# An antibody interface on a putative pterin-4-alpha-carbinolamine dehydratase

The antibody Fv studied here covers a largely helical surface of a putative bacterial pterin-4-alpha-carbinolamine dehydratase, together with the neighbouring C-terminal tail. The surface mixes hydrophobic side chains with acidic and basic ones.

Target sequence: MKEAFFMCAALTQSQIEEALKGLDGWSVEHAKLLKVYKLKDFKAALAFINLIGALAERLDHHPEIHNSWNRVTLRLCTHDAGGQITEKDLTLARAIQSVSLP

Starting design: VH: QVQLVQSGAEVRKPGASVTVSCKTSGYTFTDDDIVWVRQAPGQGLEWMGVILVDLGMSYFAQKFKGRVTLTRDTSTSTVFMELSSLRSDDTAIYYCARDPEIRYRGKSVWIIDFWGQGTLVTVSS VL: DIVMTQSPLSLPVTPGEAASISCRSSQSLLLTKGIYLLDWYLQKPGQSPQLLIYLVSNRHTGVPHRFSGSGSGTEFTLKISRVEAEDVGVYYCMQSLLPPTFGQGTKVEIK

This is the structural model for those sequences.
């Protein structure tokens, strides 16, 4: 019970703004972390989605993924924190940032 | 029995590239990911990156992104690490290691369980 | 990146005595549901690192029961109940939230 409560703590606006300084291309939209990736083609977009899925599984934290052609939009939030942004979202965003794009 | 055997020591000049191979045996090559870790002389361990062997995709510590390329050859059960634009502070022992998924309390977690013997790369002018 | 800080960095011990190594992280290593991503490695002189303890307290296959791990949150401990000569080497903690990072190492040696 207490551990689940600690895991779901929402970040303050200033904590998010400080973290975004190291996360090129990430922004906040409607209380979620957002980044849009444009890949070479649809095949590269699908390959990227699979890599994001592998990272999400390693971190036990999963993004909303939207794909249209070569565009992949990622939205991150934490359900257990009322749909707000937590350290789990930042950890996943940092992991995604470390990927070599297909 | 699981074994990772790495290629031999390398000497390079600054600005060059080097490739270290890691041949695996004793398990199904595509079942488990391979991580790379280095250790400068007299220093600690530094995680570099991982190749997701089944997918053929990689991700890296930020320090190495752009200079390291990881590839694999499924026909030989071998992973390759190429480090480019070498500097003298890249002198280190480079290790490959197996990073299997295990089940723990109903969750998947990854651990590094078996390591290669290491490959000394010396970068000197 | 998550900074891992080990203490002490050098640990001379008399055979048969207990040893204790601390590892502190710059942020919680909690993955979920009481699972912390903290592992311990031993690098014996001239050898590759070897997995000792995974997920805080689980001994890897073949690791003697004199090794135990504990901790939660940001603070973790490796204990050796009675140090033997074969236990000399450098002990590293590692966190495996992404990207994984190691502590500086603790050199255990016989005095």
């Amino acid at each position: 019970m207490k551990e689940a409560f600690f895991m779901c703590a929402a970040l303050t606006q200033s904590q998010i703004e400080e973290a975004l300084k190291g996360l090129d291309g990430w922004s906040v939209e409607h209380a979620k972390l957002l980044k849009v990736y444009k890949l070479k083609d649809f095949k590269a977009a699908l390959a990227f989605i699979n890599l994001i899925g592998a990272l999400a599984e390693r971190l036990d934290h999963h993004p909303e993924i939207h794909n249209s052609w070569n565009r992949v939009t990622l939205r991150l939030c934490t359900h257990d924190a009322g749909g707000q942004i937590t350290e789990k979202d930042l950890t996943l965003a940092r992991a995604i940032q470390s990927v070599s794009l297909p | 029995q699981v074994q990772l055997v790495q290629s031999g020591a390398e000497v390079r000049k600054p600005g060059a590239s080097v490739t270290v191979s890691c041949k695996t045996s004793g398990y199904t090559f595509t079942d488990d990911d391979i991580v790379w870790v280095r250790q400068a002389p007299g220093q600690g361990l530094e995680w570099m990156g991982v190749i997701l062997v089944d997918l053929g995709m990689s991700y890296f510590a930020q320090k190495f992104k752009g200079r390291v390329t990881l590839t694999r050859d499924t026909s030989t059960s071998t992973v390759f690490m190429e480090l480019s634009s070498l500097r003298s502070d890249d002198t280190a022992i480079y290790y490959c290691a197996r990073d299997p998924e295990i089940r723990y309390r109903g969750k998947s977690v990854w651990i590094i369980d078996f390591w290669g013997q290491g490959t000394l790369v010396t970068v000197s002018s | 990146d998550i900074v891992m800080t080990q203490s002490p960095l050098s640990l001379p011990v008399t055979p048969g005595e207990a040893a204790s190594i601390s590892c502190r992280s710059s942020q919680s290593l909690l993955l979920t549901k009481g699972i912390y991503l903290l592992d311990w490695y031993l690098q014996k002189p001239g050898q590759s690192p070897q997995l000792l303890i995974y997920l805080v307290s689980n001994r890897h296959t073949g690791v003697p029961h004199r090794f135990s791990g504990s901790g939660s949150g940001t603070e973790f401990t490796l204990k050796i109940s009675r140090v033997e000569a074969e236990d000399v080497g450098v002990y590293y903690c590692m966190q495996s939230l992404l990207p994984p990072t190691f502590g500086q190492g603790t050199k255990v040696e016989i005095k």

Residues are numbered sequentially along each chain, without an antibody numbering scheme, and binder residues are labelled heavy or light. All structures are computed, as is every judgement that a mutation strengthens, weakens or maintains binding; nothing is measured. Each variant is made from, and compared with, the best design so far.

## Heavy CDR3 and the central helix

The first mutation, heavy Trp110Glu, replaces an aromatic ring that rests against target Glu57 and Arg58. With it in place, predicted binding falls. The glutamate forms a salt bridge with target Arg58 but loses contact with Glu57, and heavy Asp33 gives up its own bridge to the arginine. Another acid, placed near an acidic target residue, is probably a poor exchange for the broad ring. Tryptophan stays.

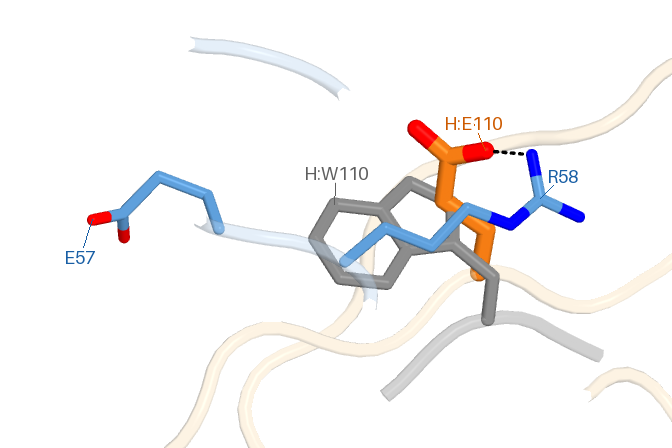
Heavy Trp110Glu beside target Glu57 and Arg58, with the old side chain gray, the new one orange and target residues blue. Each close-up shows one of several predicted models, with close polar atoms joined by dashes; the text counts only contacts that most of the models share.

The next variant combines heavy Asp99Glu and Arg103Lys. The aspartate forms a salt bridge with target Arg58, while the binder's arginine has no steady contact. With this pair, affinity is expected to increase, and both are carried forward. Heavy Glu99 keeps the bridge and Lys103 remains uninvolved, although backbone hydrogen bonds to target Ser98 and Lys88 disappear elsewhere. The longer acid may reach the arginine more comfortably, but neither mutation can be credited alone.

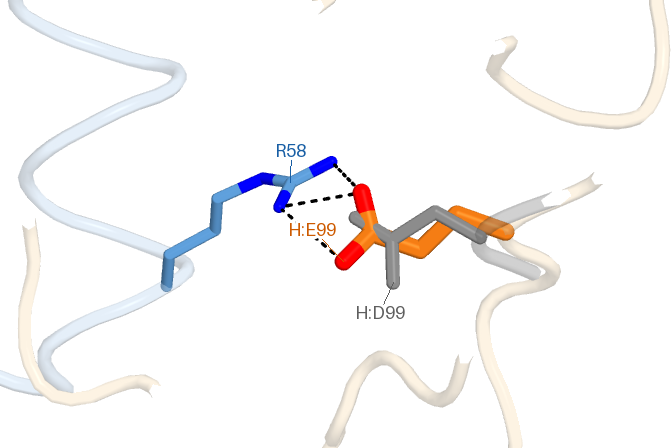
Heavy Asp99Glu with target Arg58.

## Heavy CDR2 and light CDR3

Heavy Leu52 lies at the fringe of target Leu51, Ala54 and Arg58, and light Leu97 grazes target Leu59. Introduce heavy Leu52Glu with light Leu97Asp and the result is a large decline in predicted binding. The complex can no longer be modelled with confidence, so new contacts cannot be described. Acids may be costly to bury beside these mostly nonpolar residues, though either mutation could be responsible. Both are discarded.

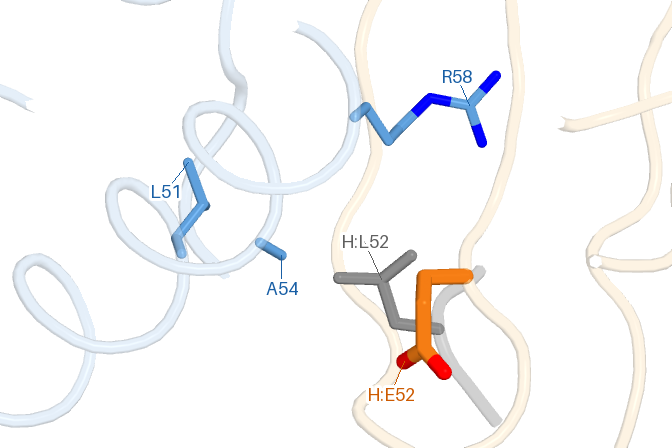
Heavy Leu52Glu with target Leu51, Ala54 and Arg58.

Heavy Tyr59Arg is paired with light Leu97Val. The tyrosine lies against target Leu55 and Val99 and hydrogen-bonds to Arg58, whereas the leucine makes only its glancing contact. Against the best design so far, predicted binding is roughly a tie. Heavy Arg59 keeps the nonpolar contacts and adds target Ser98, but brings its positive charge close to Arg58; light Val97 just reaches target Thr91. New contacts along heavy CDR2 may offset the repulsion. The pair is not retained.

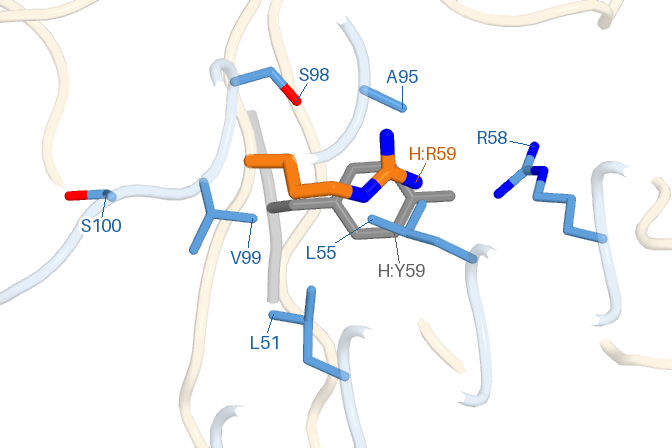
Heavy Tyr59Arg among target residues including Leu55, Arg58, Ser98 and Val99.

## The light-chain loops

Light Leu30Trp enlarges a CDR1 side chain that touches target Met7. Relative to the best design so far, computed affinity increases. The tryptophan extends across target Glu3, Ala4 and Met7, and light Tyr36 also comes against Glu3. The broad ring presumably covers a part of the N-terminal helix that leucine leaves exposed. This mutation is carried forward.

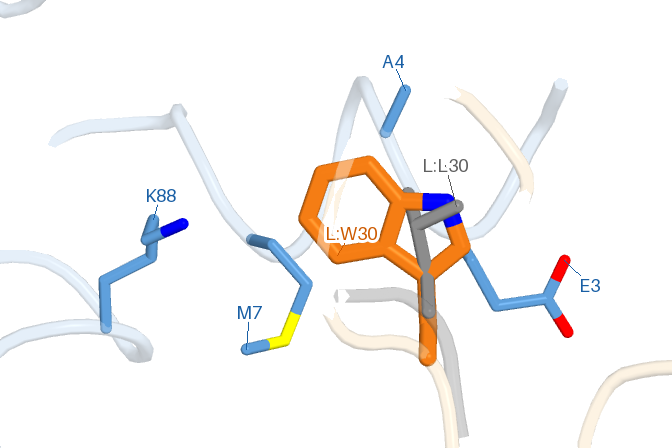
Light Leu30Trp with target Glu3, Ala4, Met7 and Lys88.

Light Tyr36His and Pro99Asn are introduced together. The tyrosine leans on target Glu3 and hydrogen-bonds to it, and the proline, in CDR3, skims target Ser98 and Val99. With both in place, modelled binding falls. Light His36 has no steady partner, and Asn99 is as marginal as the proline. The shorter ring probably cannot reach target Glu3, but the asparagine may share responsibility. Neither is kept.

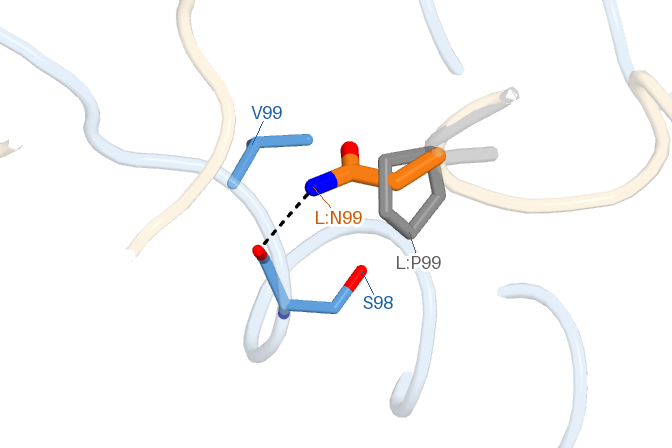
Light Pro99Asn with target Ser98 and Val99.

## Heavy-chain contacts along the central helix

Heavy Met57Lys alters a CDR2 residue nestled against target Ala47, Asn50 and Leu51. If this mutation is made, affinity is expected to decrease sharply. Lysine retains only the contact with target Leu51. Although both side chains are long and flexible, a charged tip is probably ill suited to this largely nonpolar patch, and methionine is retained.

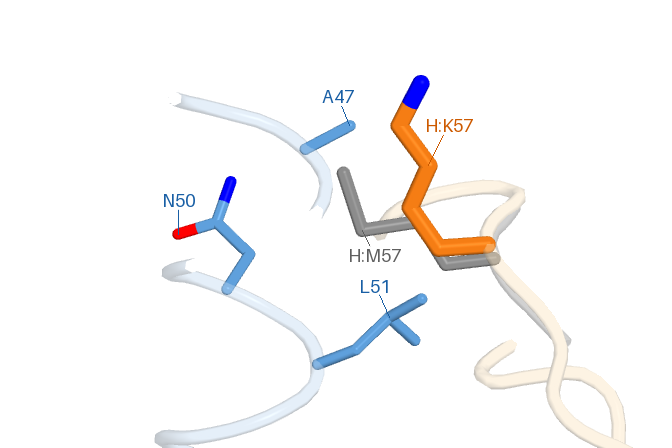
Heavy Met57Lys with target Ala47, Asn50 and Leu51.

In CDR3, heavy Lys107 lies against target Asp60 and forms a salt bridge with it. Introduce heavy Lys107Gln and predicted binding declines. Glutamine still touches the aspartate but cannot pair with its charge, which suggests that contact alone is insufficient here. Lysine stays.

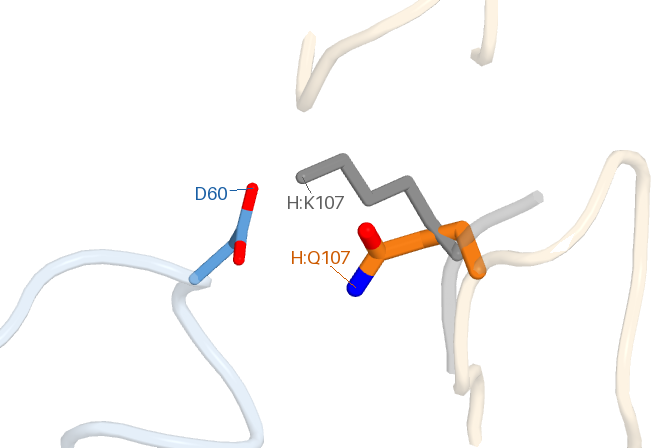
Heavy Lys107Gln with target Asp60.

Heavy Glu99Gln removes the charge from a side chain bridged to target Arg58 while nearly preserving its shape. In the computed comparison, the advantage goes to the best design so far. Glutamine hardly reaches the arginine, and heavy Gln62 loses its hydrogen bonds to the backbone of target Gln97 and Val99. Since both aspartate and glutamate form the bridge, negative charge appears to matter at this position. Glutamate is retained.

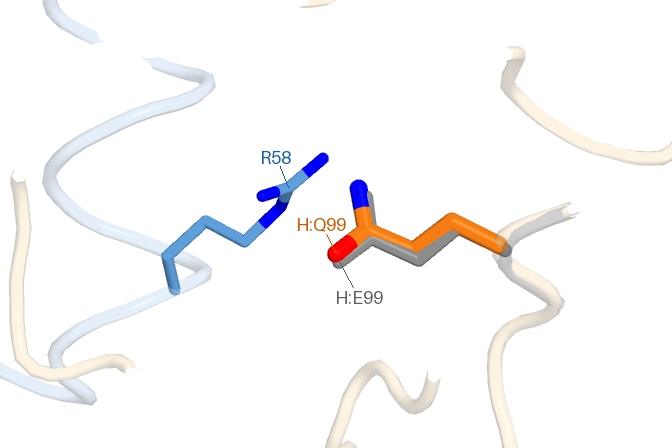
Heavy Glu99Gln with target Arg58.

## The C-terminal tail and the surroundings of target Arg58

Light Pro99Ala replaces the proline that skims target Ser98 and Val99, this time as a lone mutation. Predicted affinity increases, and alanine joins the best design so far. It settles against target Ser98 and makes a backbone hydrogen bond to it, while light Leu97 and Leu98 gain contacts with target Thr91 and Arg94, respectively. Unlike proline, alanine has a backbone NH to donate. Asparagine has one too but made no such bond in its paired variant, so small size probably matters as well.

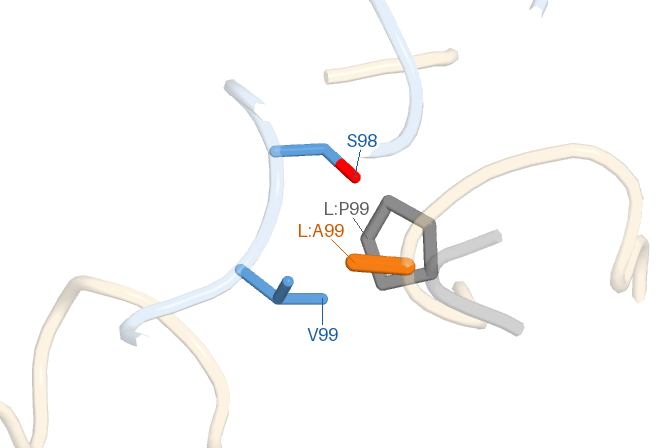
Light Pro99Ala with target Ser98 and Val99.

Heavy Asp33Asn neutralises a CDR1 residue that also forms a salt bridge with target Arg58. With it in place, predicted binding stays about level. The bridge is lost and only a faint contact remains. This charge seems dispensable, perhaps because heavy Glu99 already pairs with the arginine. The mutation is not adopted.

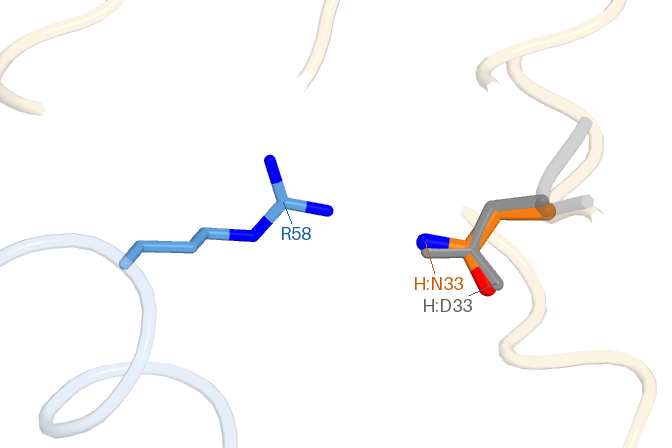
Heavy Asp33Asn with target Arg58.

Heavy Asp33Glu instead lengthens the same bridging acid. In this case, affinity is expected to remain much the same. Glutamate preserves the bridge to target Arg58, so the position appears tolerant of modest changes in both length and charge. Aspartate stays.

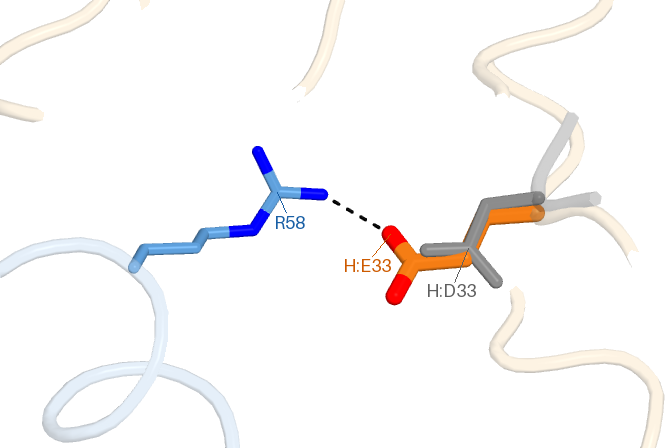
Heavy Asp33Glu with target Arg58.

Heavy Ser58, in CDR2, has only marginal contact with target Leu51 and Pro102. Introduce heavy Ser58Ala and there is no appreciable shift in modelled binding. Alanine is just as peripheral, suggesting that the hydroxyl contributes little. Serine is left in place.

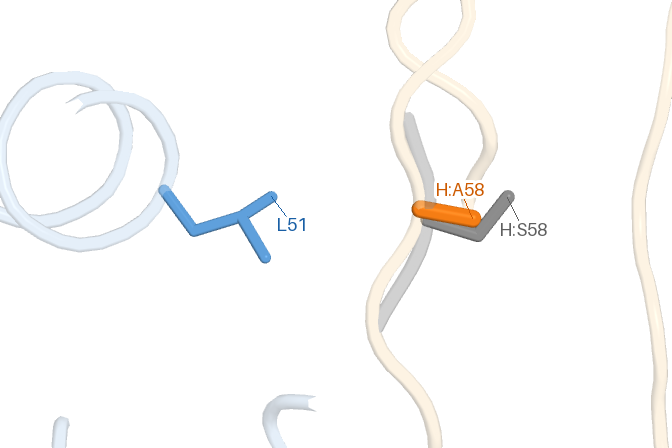
Heavy Ser58Ala with target Leu51.

## Light CDR3 and CDR1

Light Ala99Leu enlarges the residue that sits against target Ser98 and bonds to it through the backbone. Here the prediction strongly favors the best design so far. Leucine loses the hydrogen bond and scarcely contacts the serine, and heavy Tyr59 loses its bond to target Arg58. The branched side chain probably prevents the close approach that alanine allows, consistent with asparagine's marginal contact. Alanine is retained.

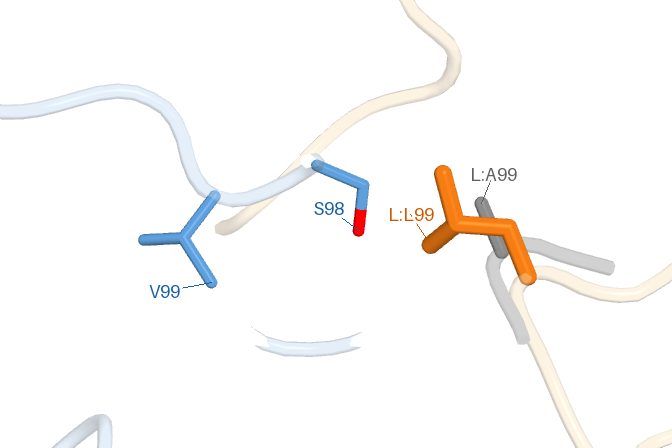
Light Ala99Leu with target Ser98 and Val99.

Light Gln27Tyr and Ser28His change adjacent CDR1 residues. The glutamine brushes target Arg94, and the serine hydrogen-bonds to target Glu3. Following these mutations, computed affinity is roughly maintained. Both new side chains hydrogen-bond to target Glu87 and Thr91; the tyrosine also engages Arg94, and the histidine touches Met7. However, light positions 28 and 30 both lose contact with target Glu3. The gains and losses may cancel, and the pair is not adopted.

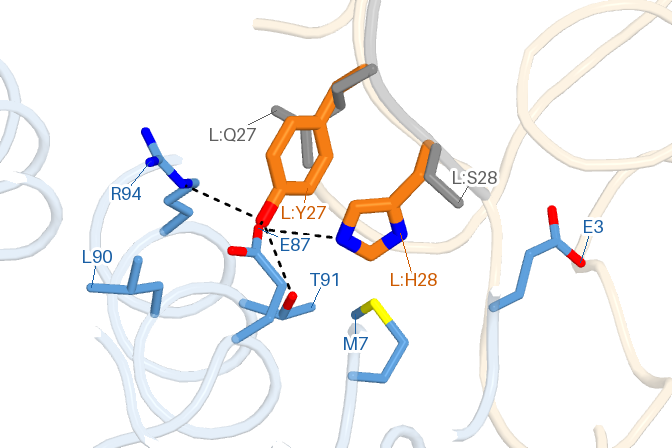
Light Gln27Tyr and Ser28His with target Glu3, Met7, Glu87, Thr91 and Arg94.

Light Tyr36Arg replaces the ring that touches and hydrogen-bonds to target Glu3. With arginine in place, predicted binding stays about level. A salt bridge to the same glutamate takes over. Together with the histidine variant, this suggests that reaching target Glu3 matters more than the kind of polar interaction. Tyrosine stays.

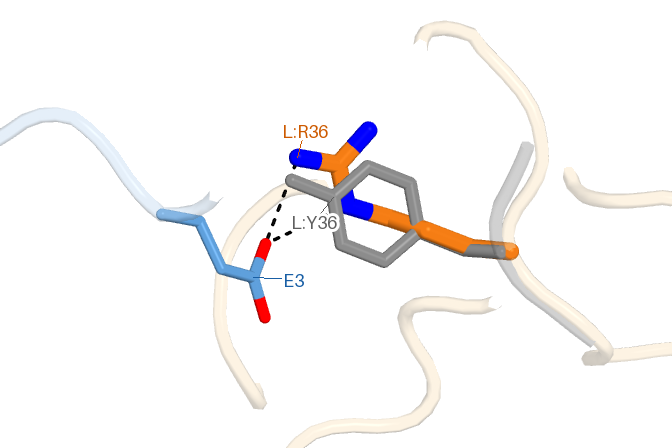
Light Tyr36Arg with target Glu3.

## The resulting interface

The best design overall carries heavy Asp99Glu and Arg103Lys with light Leu30Trp and Pro99Ala. It is predicted to bind far better than the starting design, and its interface is modelled with confidence.

Final design: VH: QVQLVQSGAEVRKPGASVTVSCKTSGYTFTDDDIVWVRQAPGQGLEWMGVILVDLGMSYFAQKFKGRVTLTRDTSTSTVFMELSSLRSDDTAIYYCAREPEIKYRGKSVWIIDFWGQGTLVTVSS VL: DIVMTQSPLSLPVTPGEAASISCRSSQSLWLTKGIYLLDWYLQKPGQSPQLLIYLVSNRHTGVPHRFSGSGSGTEFTLKISRVEAEDVGVYYCMQSLLAPTFGQGTKVEIK

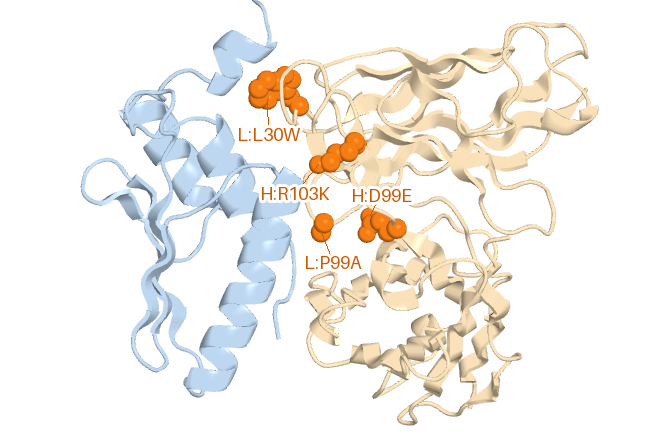
The whole final complex, with the target pale blue, the binder pale orange and side chains that differ from the start shown as orange spheres.

On the central helix and the loop after it, the predictions favor an acid at heavy 99 for target Arg58, a positive charge at heavy 107 for target Asp60, and tryptophan at heavy 110 across target Glu57 and Arg58. The patch around target Ala47 and Leu51 suits an uncharged, hydrophobic residue such as methionine at heavy 57.

At the N-terminal helix, they favor a large aromatic at light 30 and a long hydrogen-bond donor, tyrosine or arginine, at light 36. Beside target Ser98, light 99 fares best as alanine, small and with a free backbone NH. Heavy 33 and 58 tolerate the conservative substitutions examined.

The predictions argue against lysine at heavy 57, bulk at light 99, an acid at heavy 110, acids together at heavy 52 and light 97, and neutralising heavy 99 or 107. Additional polar contacts offer no expected gain in themselves when they displace existing ones.